Researcher: A tyrosine sits beside an arginine at one end of this largely acidic site. The target is an outer membrane beta-barrel domain-containing protein from Gammaproteobacteria.

Its sequence: MKMNKVSLLLLTTLVASPIAFAKTPNFNFVSGGYLDGDIDGEGADGWTIDGSTLVSENVFLSGQYQTVGDSENGLDVDINWLSAGIGYRTAISASTDFYGLVTYENLEAEASYRGNSASEDENGYGLSVGVRSMVSDSIELDGRLGYIDIADESETSISVGARFHMNENFSFGANYTSLDDVDLISATVRYSF

The starting 63-residue minibinder: MSKKKKKKMLEKIRKNQGHHSIIRFLIHRAMEKVFEKFFDNNNGGDEDAVEELLDIILAYFDR

A model of the two together, with the target as the first chain:
């Protein structure tokens, strides 16, 4: 998978963001919303829930559940993805944090046809690093590189996102994630605490 | 429908399995199980419906 020019530009912008405001990125939140996906050229849609909480100044817990599905000729396919883990964040400027994250990963496929269903899942781990920046009082950008190893198969990912904070507690945002044969776009609302 | 025909149809599905990504691998395994369940639930009944599902599954991985 190659990173397109838009993803590279957003990642570069996150790193080069000026220190204009004394607002720091938030790591205490719950969020949820819609997913729109493309699995090897085939469309799918679903929804996502994720959350994060600091347990010390630098250490945070993180969890995410994502589900997308597609139906064709009565055959339904769903992909369910659970991630949960521990991360470490550190400030690299007044408005920008660098973070790393180690996760438990579970990936499940479910298929059904005329009342008959079956599922298969596998477990593994993930390692990721990212940058999160408040580029203004209201606008947050996030970029993440990830590595997932499930059932001795490995995948890499690139994620970029932007979030508008209406106030201290509520925001909405969009995120794009690219895996090998999967592209996901999400739109979420978030409660920060 | 015979156990031999079931095994032959399952072998067609298994041969169509690529070694692409973990997601496609899991989807393929789930579809194989669904086919087996559907076949068993239609044993001795609707052969055309079982053949239709086989064609749908094989077409899914040709996309």
């Amino acid at each position: 998978m190659k990173m397109n020019k838009v993803s590279l530009l957003l990642l570069t912008t996150l790193v080069a963001s000026p220190i204009a405001f004394a607002k720091t990125p938030n790591f205490n939140f719950v969020s949820g919303g819609y997913l729109d996906g493309d699995i090897d050229g085939e469309g799918a849609d679903g929804w996502t829930i994720d959350g994060s909480t600091l347990v010390s100044e630098n250490v945070f817990l993180s969890g995410q559940y994502q589900t997308v599905g597609d139906s064709e000729n009565g055959l339904d396919v769903d992909i369910n993805w659970l991630s949960a883990g521990i991360g470490y964040r550190t400030a690299i400027s007044a408005s920008t944090d660098f973070y790393g994250l180690v996760t438990y990963e579970n990936l499940e496929a479910e298929a059904s046809y005329r009342g008959n269903s079956a599922s298969e899942d596998e477990n593994g781990y993930g390692l990721s690093v990212g940058v999160r920046s408040m580029v203004s009082d209201s606008i947050e950008l996030d970029g993440r590189l990830g590595y997932i190893d499930i059932a001795d198969e490995s995948e890499t990912s690139i994620s970029v996102g932007a979030r508008f904070h209406m106030n201290e507690n509520f925001s909405f945002g969009a995120n794009y994630t690219s895996l090998d044969d999967v592209d996901l776009i999400s739109a979420t609302v978030r409660y920060s605490f | 429908m015979s156990k031999k025909k079931k095994k032959k149809m399952l072998e067609k599905i298994r041969k169509n399995q690529g070694h692409h990504s973990i997601i496609r691998f899991l989807i393929h395994r789930a579809m194989e199980k669904v086919f087996e369940k559907f076949f068993d639930n239609n044993n001795g009944g609707d052969e055309d419906a079982v053949e239709e599902l086989l064609d749908i599954i094989l077409a899914y991985f040709d996309r």

Modeller: All structures and binding effects here are computed, not measured. The binder's second and third helices lie across the target's strands, from Tyr113 and Arg114 to a nonpolar patch including Val77, Ile79 and Leu107. Mutations are always in the binder, and residues numbered above 63 are the target's.

Researcher: The first design changes arginine 24 to glutamate and valine 34 to leucine. Arg24 pairs with the target's Asp40, while Val34 rests against Ala111, Ser112, Ser117 and Ala118.

Modeller: The predicted effect is positive, so this becomes the parent for further mutations. Leu34 trades Ala118 for Tyr113 and Asn116. Its longer reach may outweigh placing Glu24 near the target's like-charged Asp40 and Asp181, though neither mutation is isolated.

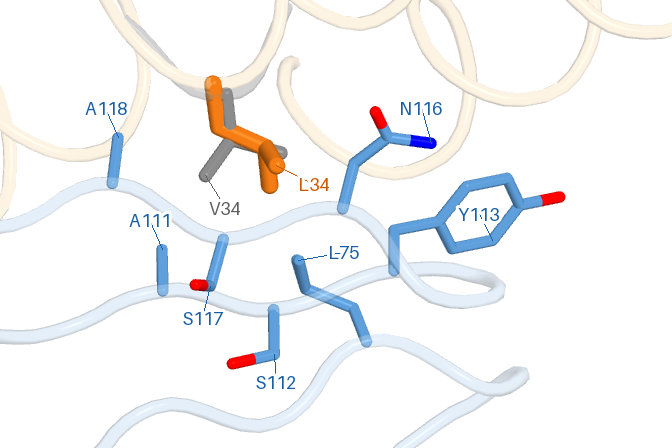
Valine 34 (gray) to leucine (orange), with target residues including Ala111, Tyr113 and Asn116 in blue. Throughout, dashed lines are the polar contacts of just the one model drawn; the text follows the consensus of the predictions, so the two can differ.

Researcher: What about leucine 53 to asparagine and arginine 63 to glutamine? Leu53 leans on Tyr113, and Arg63 forms a salt bridge with the target's Glu42.

Modeller: The predicted effect is strongly negative. Asn53 hydrogen-bonds to Tyr113 and Arg114, and Gln63 to Glu72, but binder positions 52 and 63 lose their salt bridges. Hydrogen bonds probably repay little of the lost charge pairing and hydrophobic contact.

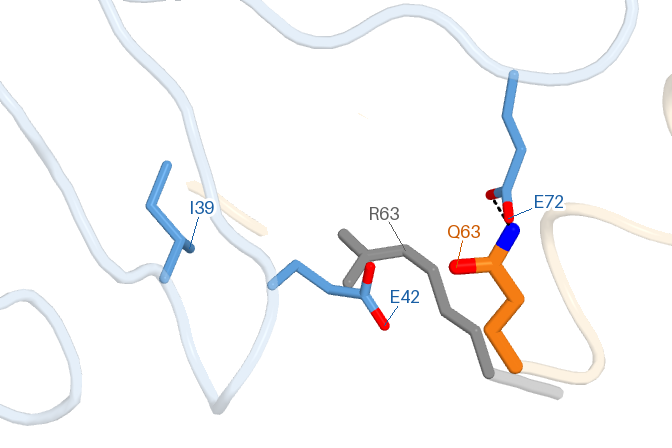
Arginine 63 to glutamine, beside the target's Glu42 and Glu72.

Researcher: Next come isoleucine 23 to valine, glycine 45 to lysine and tyrosine 60 to arginine. Ile23 touches Ile79, Leu107 and Val182, Gly45 has no lasting partner, and Tyr60 covers Leu75 and Val77.

Modeller: With a positive predicted effect, this is the new parent. Val23 keeps Ile79 and Val182, Lys45 stays free, and Arg60 pairs with Asp70 while still touching Val77. The binder's Asp46 also pairs with Arg114. The added salt bridges plausibly help, but the credit cannot be divided.

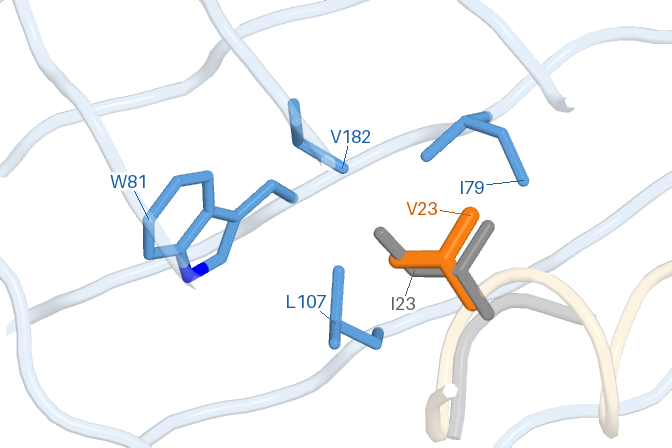
Isoleucine 23 to valine, among the target's Ile79, Leu107 and Val182.

Researcher: And glutamate 52 to lysine with arginine 63 to proline? Glu52 hydrogen-bonds to Tyr113 and pairs with Arg114; Arg63 bridges the target's Glu42 and Glu72.

Modeller: Their predicted effect is negative. Lys52 only grazes Tyr113, and Pro63 holds no contact, so the lost salt bridges are the likely cost.

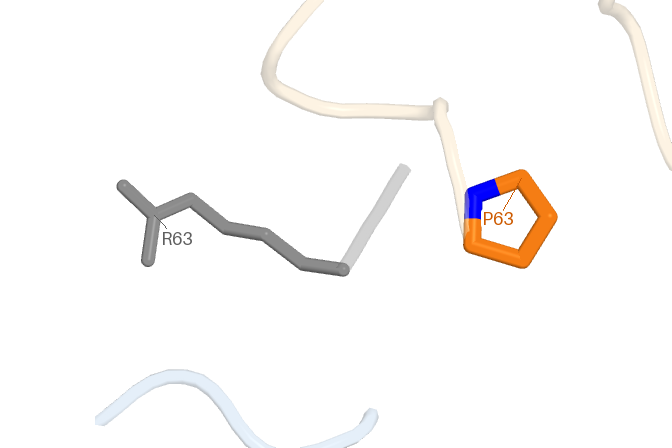
Arginine 63 to proline, with the old binder overlaid on the new pose.

Researcher: Take leucine 26 to glutamine, asparagine 42 to tyrosine and phenylalanine 61 to leucine. Leu26 meets Leu107, Glu120 and Asp121, Asn42 brushes Asn116, and Phe61 lacks a steady partner.

Modeller: The predicted effect is neutral, and the parent stays. Gln26 keeps Leu107 and hydrogen-bonds to Glu120's backbone, perhaps an even trade at a partly polar spot. The other two remain peripheral.

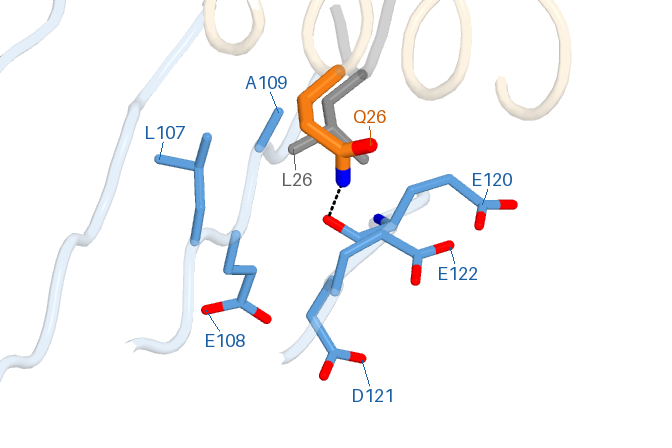
Leucine 26 to glutamine, near the target's Leu107, Glu120 and Glu122.

Researcher: How about asparagine 41 to glutamate, leucine 53 to isoleucine and isoleucine 57 to glutamate? Leu53 sits on Tyr113, while Asn41 skims Asn116 and Ile57 skims Leu75.

Modeller: These have a large negative predicted effect. Ile53 still meets Tyr113, but the binder's Ile56 loses Asn73 and Tyr113, and its Arg60 loses Asp70. Altered branching at 53 or new charge at 57 may shift the third helix.

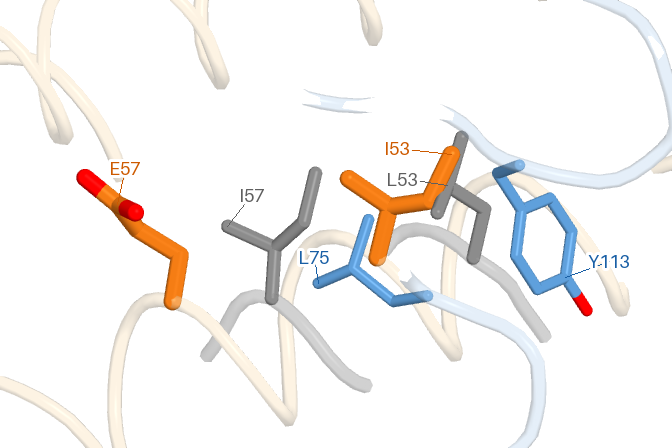
Leucine 53 to isoleucine and isoleucine 57 to glutamate, with the target's Leu75 and Tyr113.

Researcher: Consider isoleucine 27 to lysine, alanine 30 to tyrosine and phenylalanine 38 to serine. Ile27 contacts Val77 and Ile79, Ala30 faces Ala109 and Ser119, and Phe38 spans Tyr113, Arg114 and Asn116.

Modeller: The predicted effect is sharply negative. The binder cannot be placed reliably, so contacts offer no explanation. Charge on a nonpolar patch, crowding at 30 and the loss of an aromatic ring could each contribute.

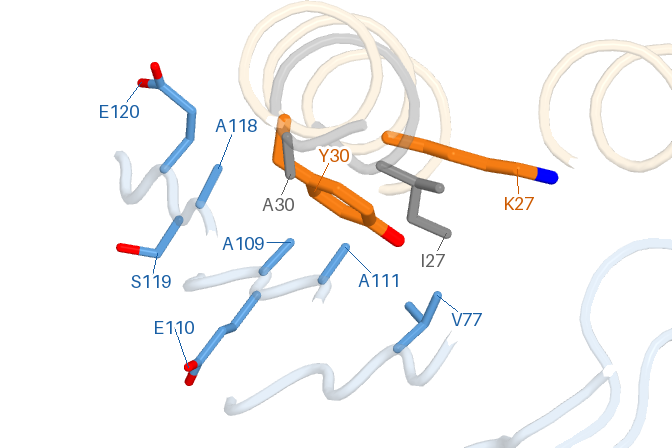
Alanine 30 to tyrosine and isoleucine 27 to lysine, with the target's Val77, Ala109 and Ser119.

Researcher: What follows from glutamate 24 to glycine and lysine 33 to glutamate? Glu24 lies near Asp181; Lys33 pairs with Glu120 and hydrogen-bonds to Ser119's backbone.

Modeller: The predicted effect is negligible, so neither is kept. Gly24 removes one repulsion, while Glu33 touches Ala118 and introduces another with Glu120. The changes may cancel.

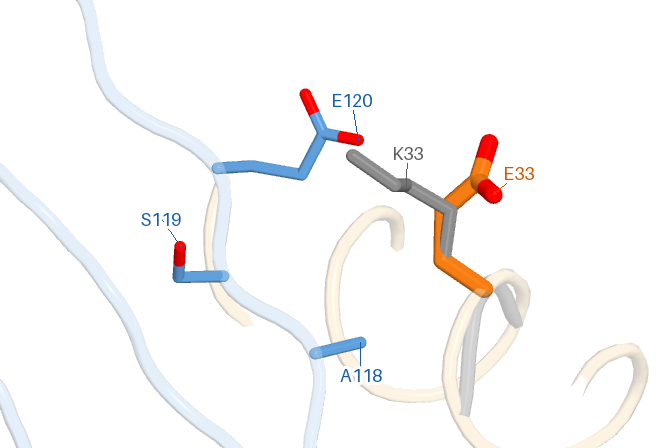
Lysine 33 to glutamate, by the target's Ala118, Ser119 and Glu120.

Researcher: Now leucine 34 to alanine and phenylalanine 38 to isoleucine. Both old residues touch Asn116, with Leu34 also on Ala111, Ser112 and Ser117, and Phe38 on Tyr113 and Arg114.

Modeller: A strongly negative effect is predicted. Ala34 reaches only Ala111, Ile38 misses Arg114, and the binder's Arg63 loses the target's Glu42. Smaller side chains probably leave this surface poorly covered.

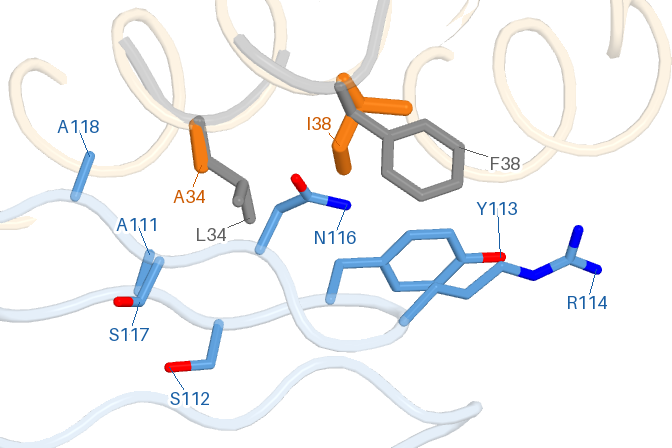
Leucine 34 to alanine and phenylalanine 38 to isoleucine, facing the target's Ala111, Tyr113 and Arg114.

Researcher: What of valine 23 to isoleucine, isoleucine 27 to valine and phenylalanine 38 to leucine? Val23 touches Ile79 and Val182, Ile27 touches Val77 and Ile79, and Phe38 has its three partners.

Modeller: Here the predicted effect is negative. Ile23 adds the target's Ile39 and Leu107, but Val27 retains only Val77, and Leu38 only Tyr113. The thinner packing seems to outweigh the gain.

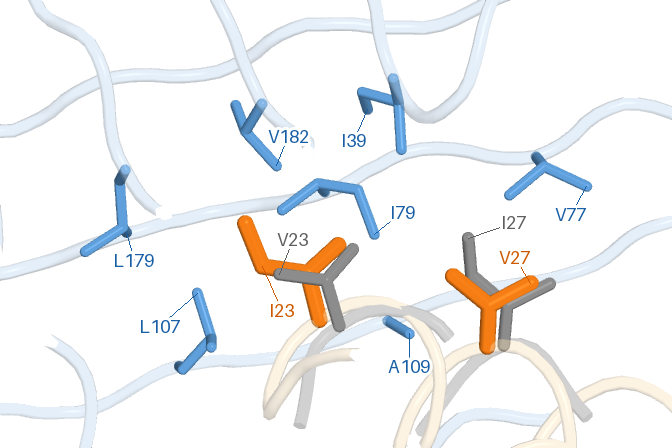
Valine 23 to isoleucine and isoleucine 27 to valine, over the target's Val77, Ile79 and Leu107.

Researcher: Then there are histidine 20 to tyrosine, isoleucine 56 to proline and arginine 60 to methionine. His20 brushes Asp180 and Asp181, Ile56 nestles against Asn73, Leu75 and Tyr113, and Arg60 engages Asp70 and Val77.

Modeller: The predicted effect is negative, and large. Tyr20 has no lasting contact, Pro56 loses Tyr113, and Met60 moves to Ser71 and Glu72 without a salt bridge. Proline, lacking a backbone hydrogen-bond donor, may also distort the helix.

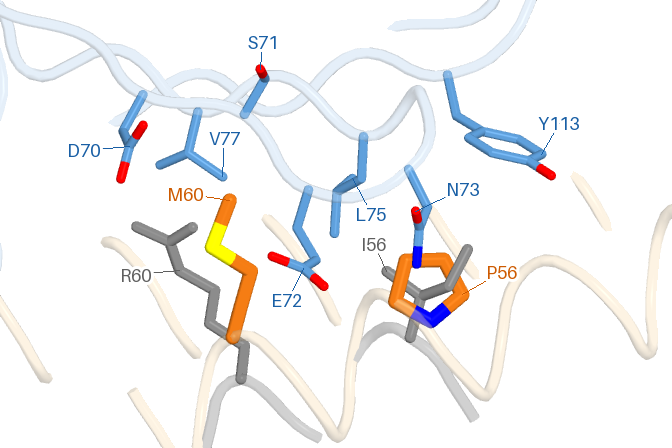
Arginine 60 to methionine and isoleucine 56 to proline, near the target's Asp70, Glu72 and Tyr113.

Researcher: And histidine 20 to asparagine, lysine 33 to tyrosine and arginine 63 to methionine? His20 skims Asp180 and Asp181, Lys33 holds Ser119 and Glu120, and Arg63 the target's Glu42 and Glu72.

Modeller: Together they give a negative predicted effect. Asn20 and Tyr33 make only glancing contacts, Met63 rests on the target's Glu42, and the binder's Arg29 loses Glu122. Reduced charge pairing with this acidic surface is the probable cause.

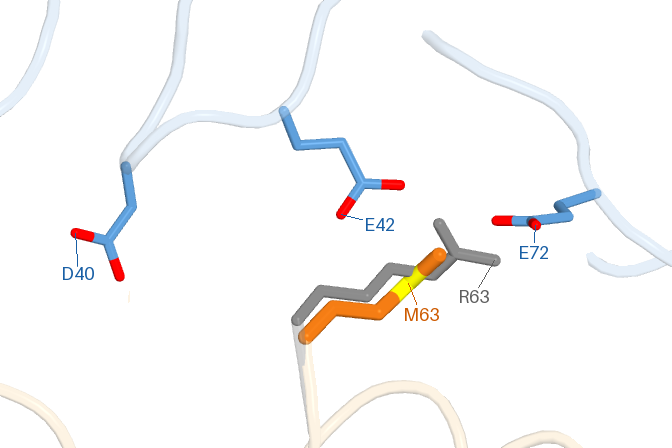
Arginine 63 to methionine, beside the target's Asp40, Glu42 and Glu72.

Researcher: Suppose glutamate 52 to lysine comes with arginine 63 to phenylalanine. In the parent, Glu52 engages Tyr113 and Arg114, and Arg63 the same two target glutamates.

Modeller: The predicted effect comes out negative. Lys52 hardly reaches Tyr113, and Phe63 finds no stable partner. A ring fares like proline, suggesting that the missing charge pairs matter more than shape.

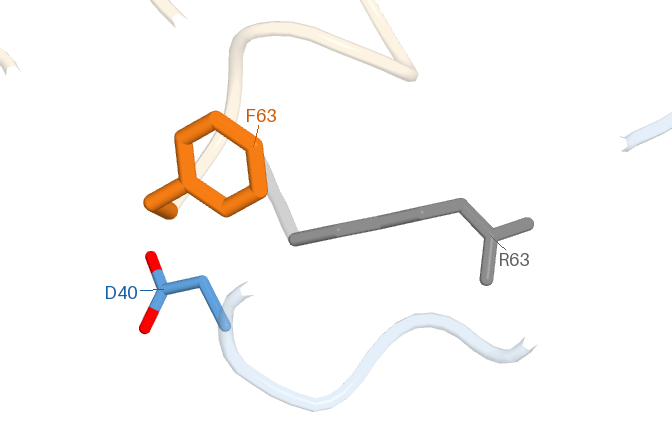
Arginine 63 to phenylalanine near the target's Asp40, with the old binder overlaid on the new pose.

Researcher: What if glutamate 52 to lysine accompanies leucine 34 to valine? Glu52 has those same partners, and Leu34 covers Ala111, Ser112, Asn116 and Ser117.

Modeller: That design has a negative predicted effect. Lys52 loses the Arg114 bridge, and Val34 trades Asn116 for Ala118. Every design with Lys52 falls behind, which implicates it, although it never appears alone.

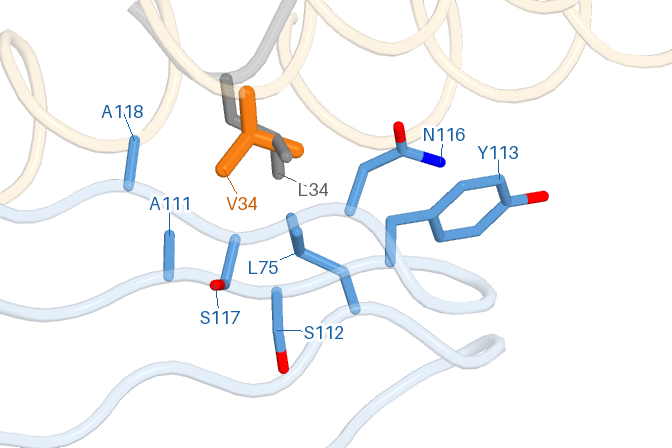
Leucine 34 to valine, among the target's Ala111, Asn116 and Ala118.

Researcher: How do histidine 20 to methionine, isoleucine 22 to leucine and leucine 53 to lysine fare? His20 grazes Asp180 and Asp181, Ile22 touches Leu107, and Leu53 touches Tyr113.

Modeller: The predicted effect is heavily negative, and no dependable binding arrangement emerges to explain it. All three designs replacing Leu53 fall far behind, hinting that its fit against Tyr113 matters, though each carries other mutations.

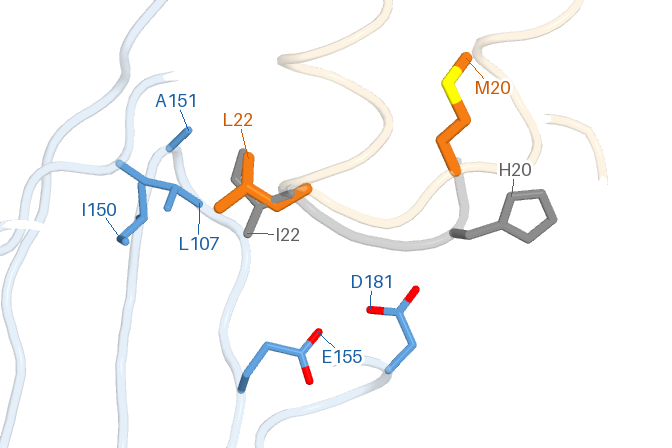
Isoleucine 22 to leucine and histidine 20 to methionine, with the target's Leu107, Ile150 and Asp181.

Researcher: Which design is best overall?

Modeller: The third, predicted to be far better than the start. It carries Val23, Glu24, Leu34, Lys45 and Arg60.

Its sequence: MSKKKKKKMLEKIRKNQGHHSIVEFLIHRAMEKLFEKFFDNNNGKDEDAVEELLDIILARFDR

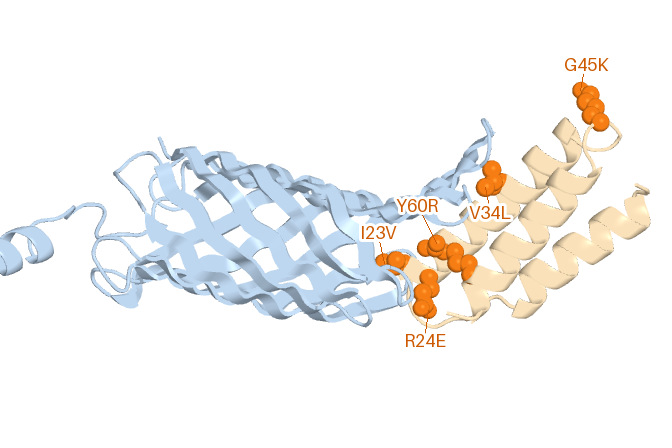
The final complex, with the target pale blue, the binder pale orange and side chains that differ from the start as orange spheres.

Researcher: So what does this target want from a binder?

Modeller: The predictions favor a nonpolar core edged with complementary charges, though grouped mutations leave individual roles inferred. On the binder, that means Val23 and Ile27 over Ile79, a small residue at 30, leucine at 34, and Phe38, Leu53 and Ile56 around Tyr113. They favor Asp46 and Glu52 facing Arg114, and arginines at 60 and 63 facing the target's Asp70, Glu42 and Glu72. Binder positions 24, 26 and 33 look more tolerant. The predictions argue against shrinking 34 and 38, putting polar residues at 27 or 53, reversing the charge at 52, or placing proline in the third helix.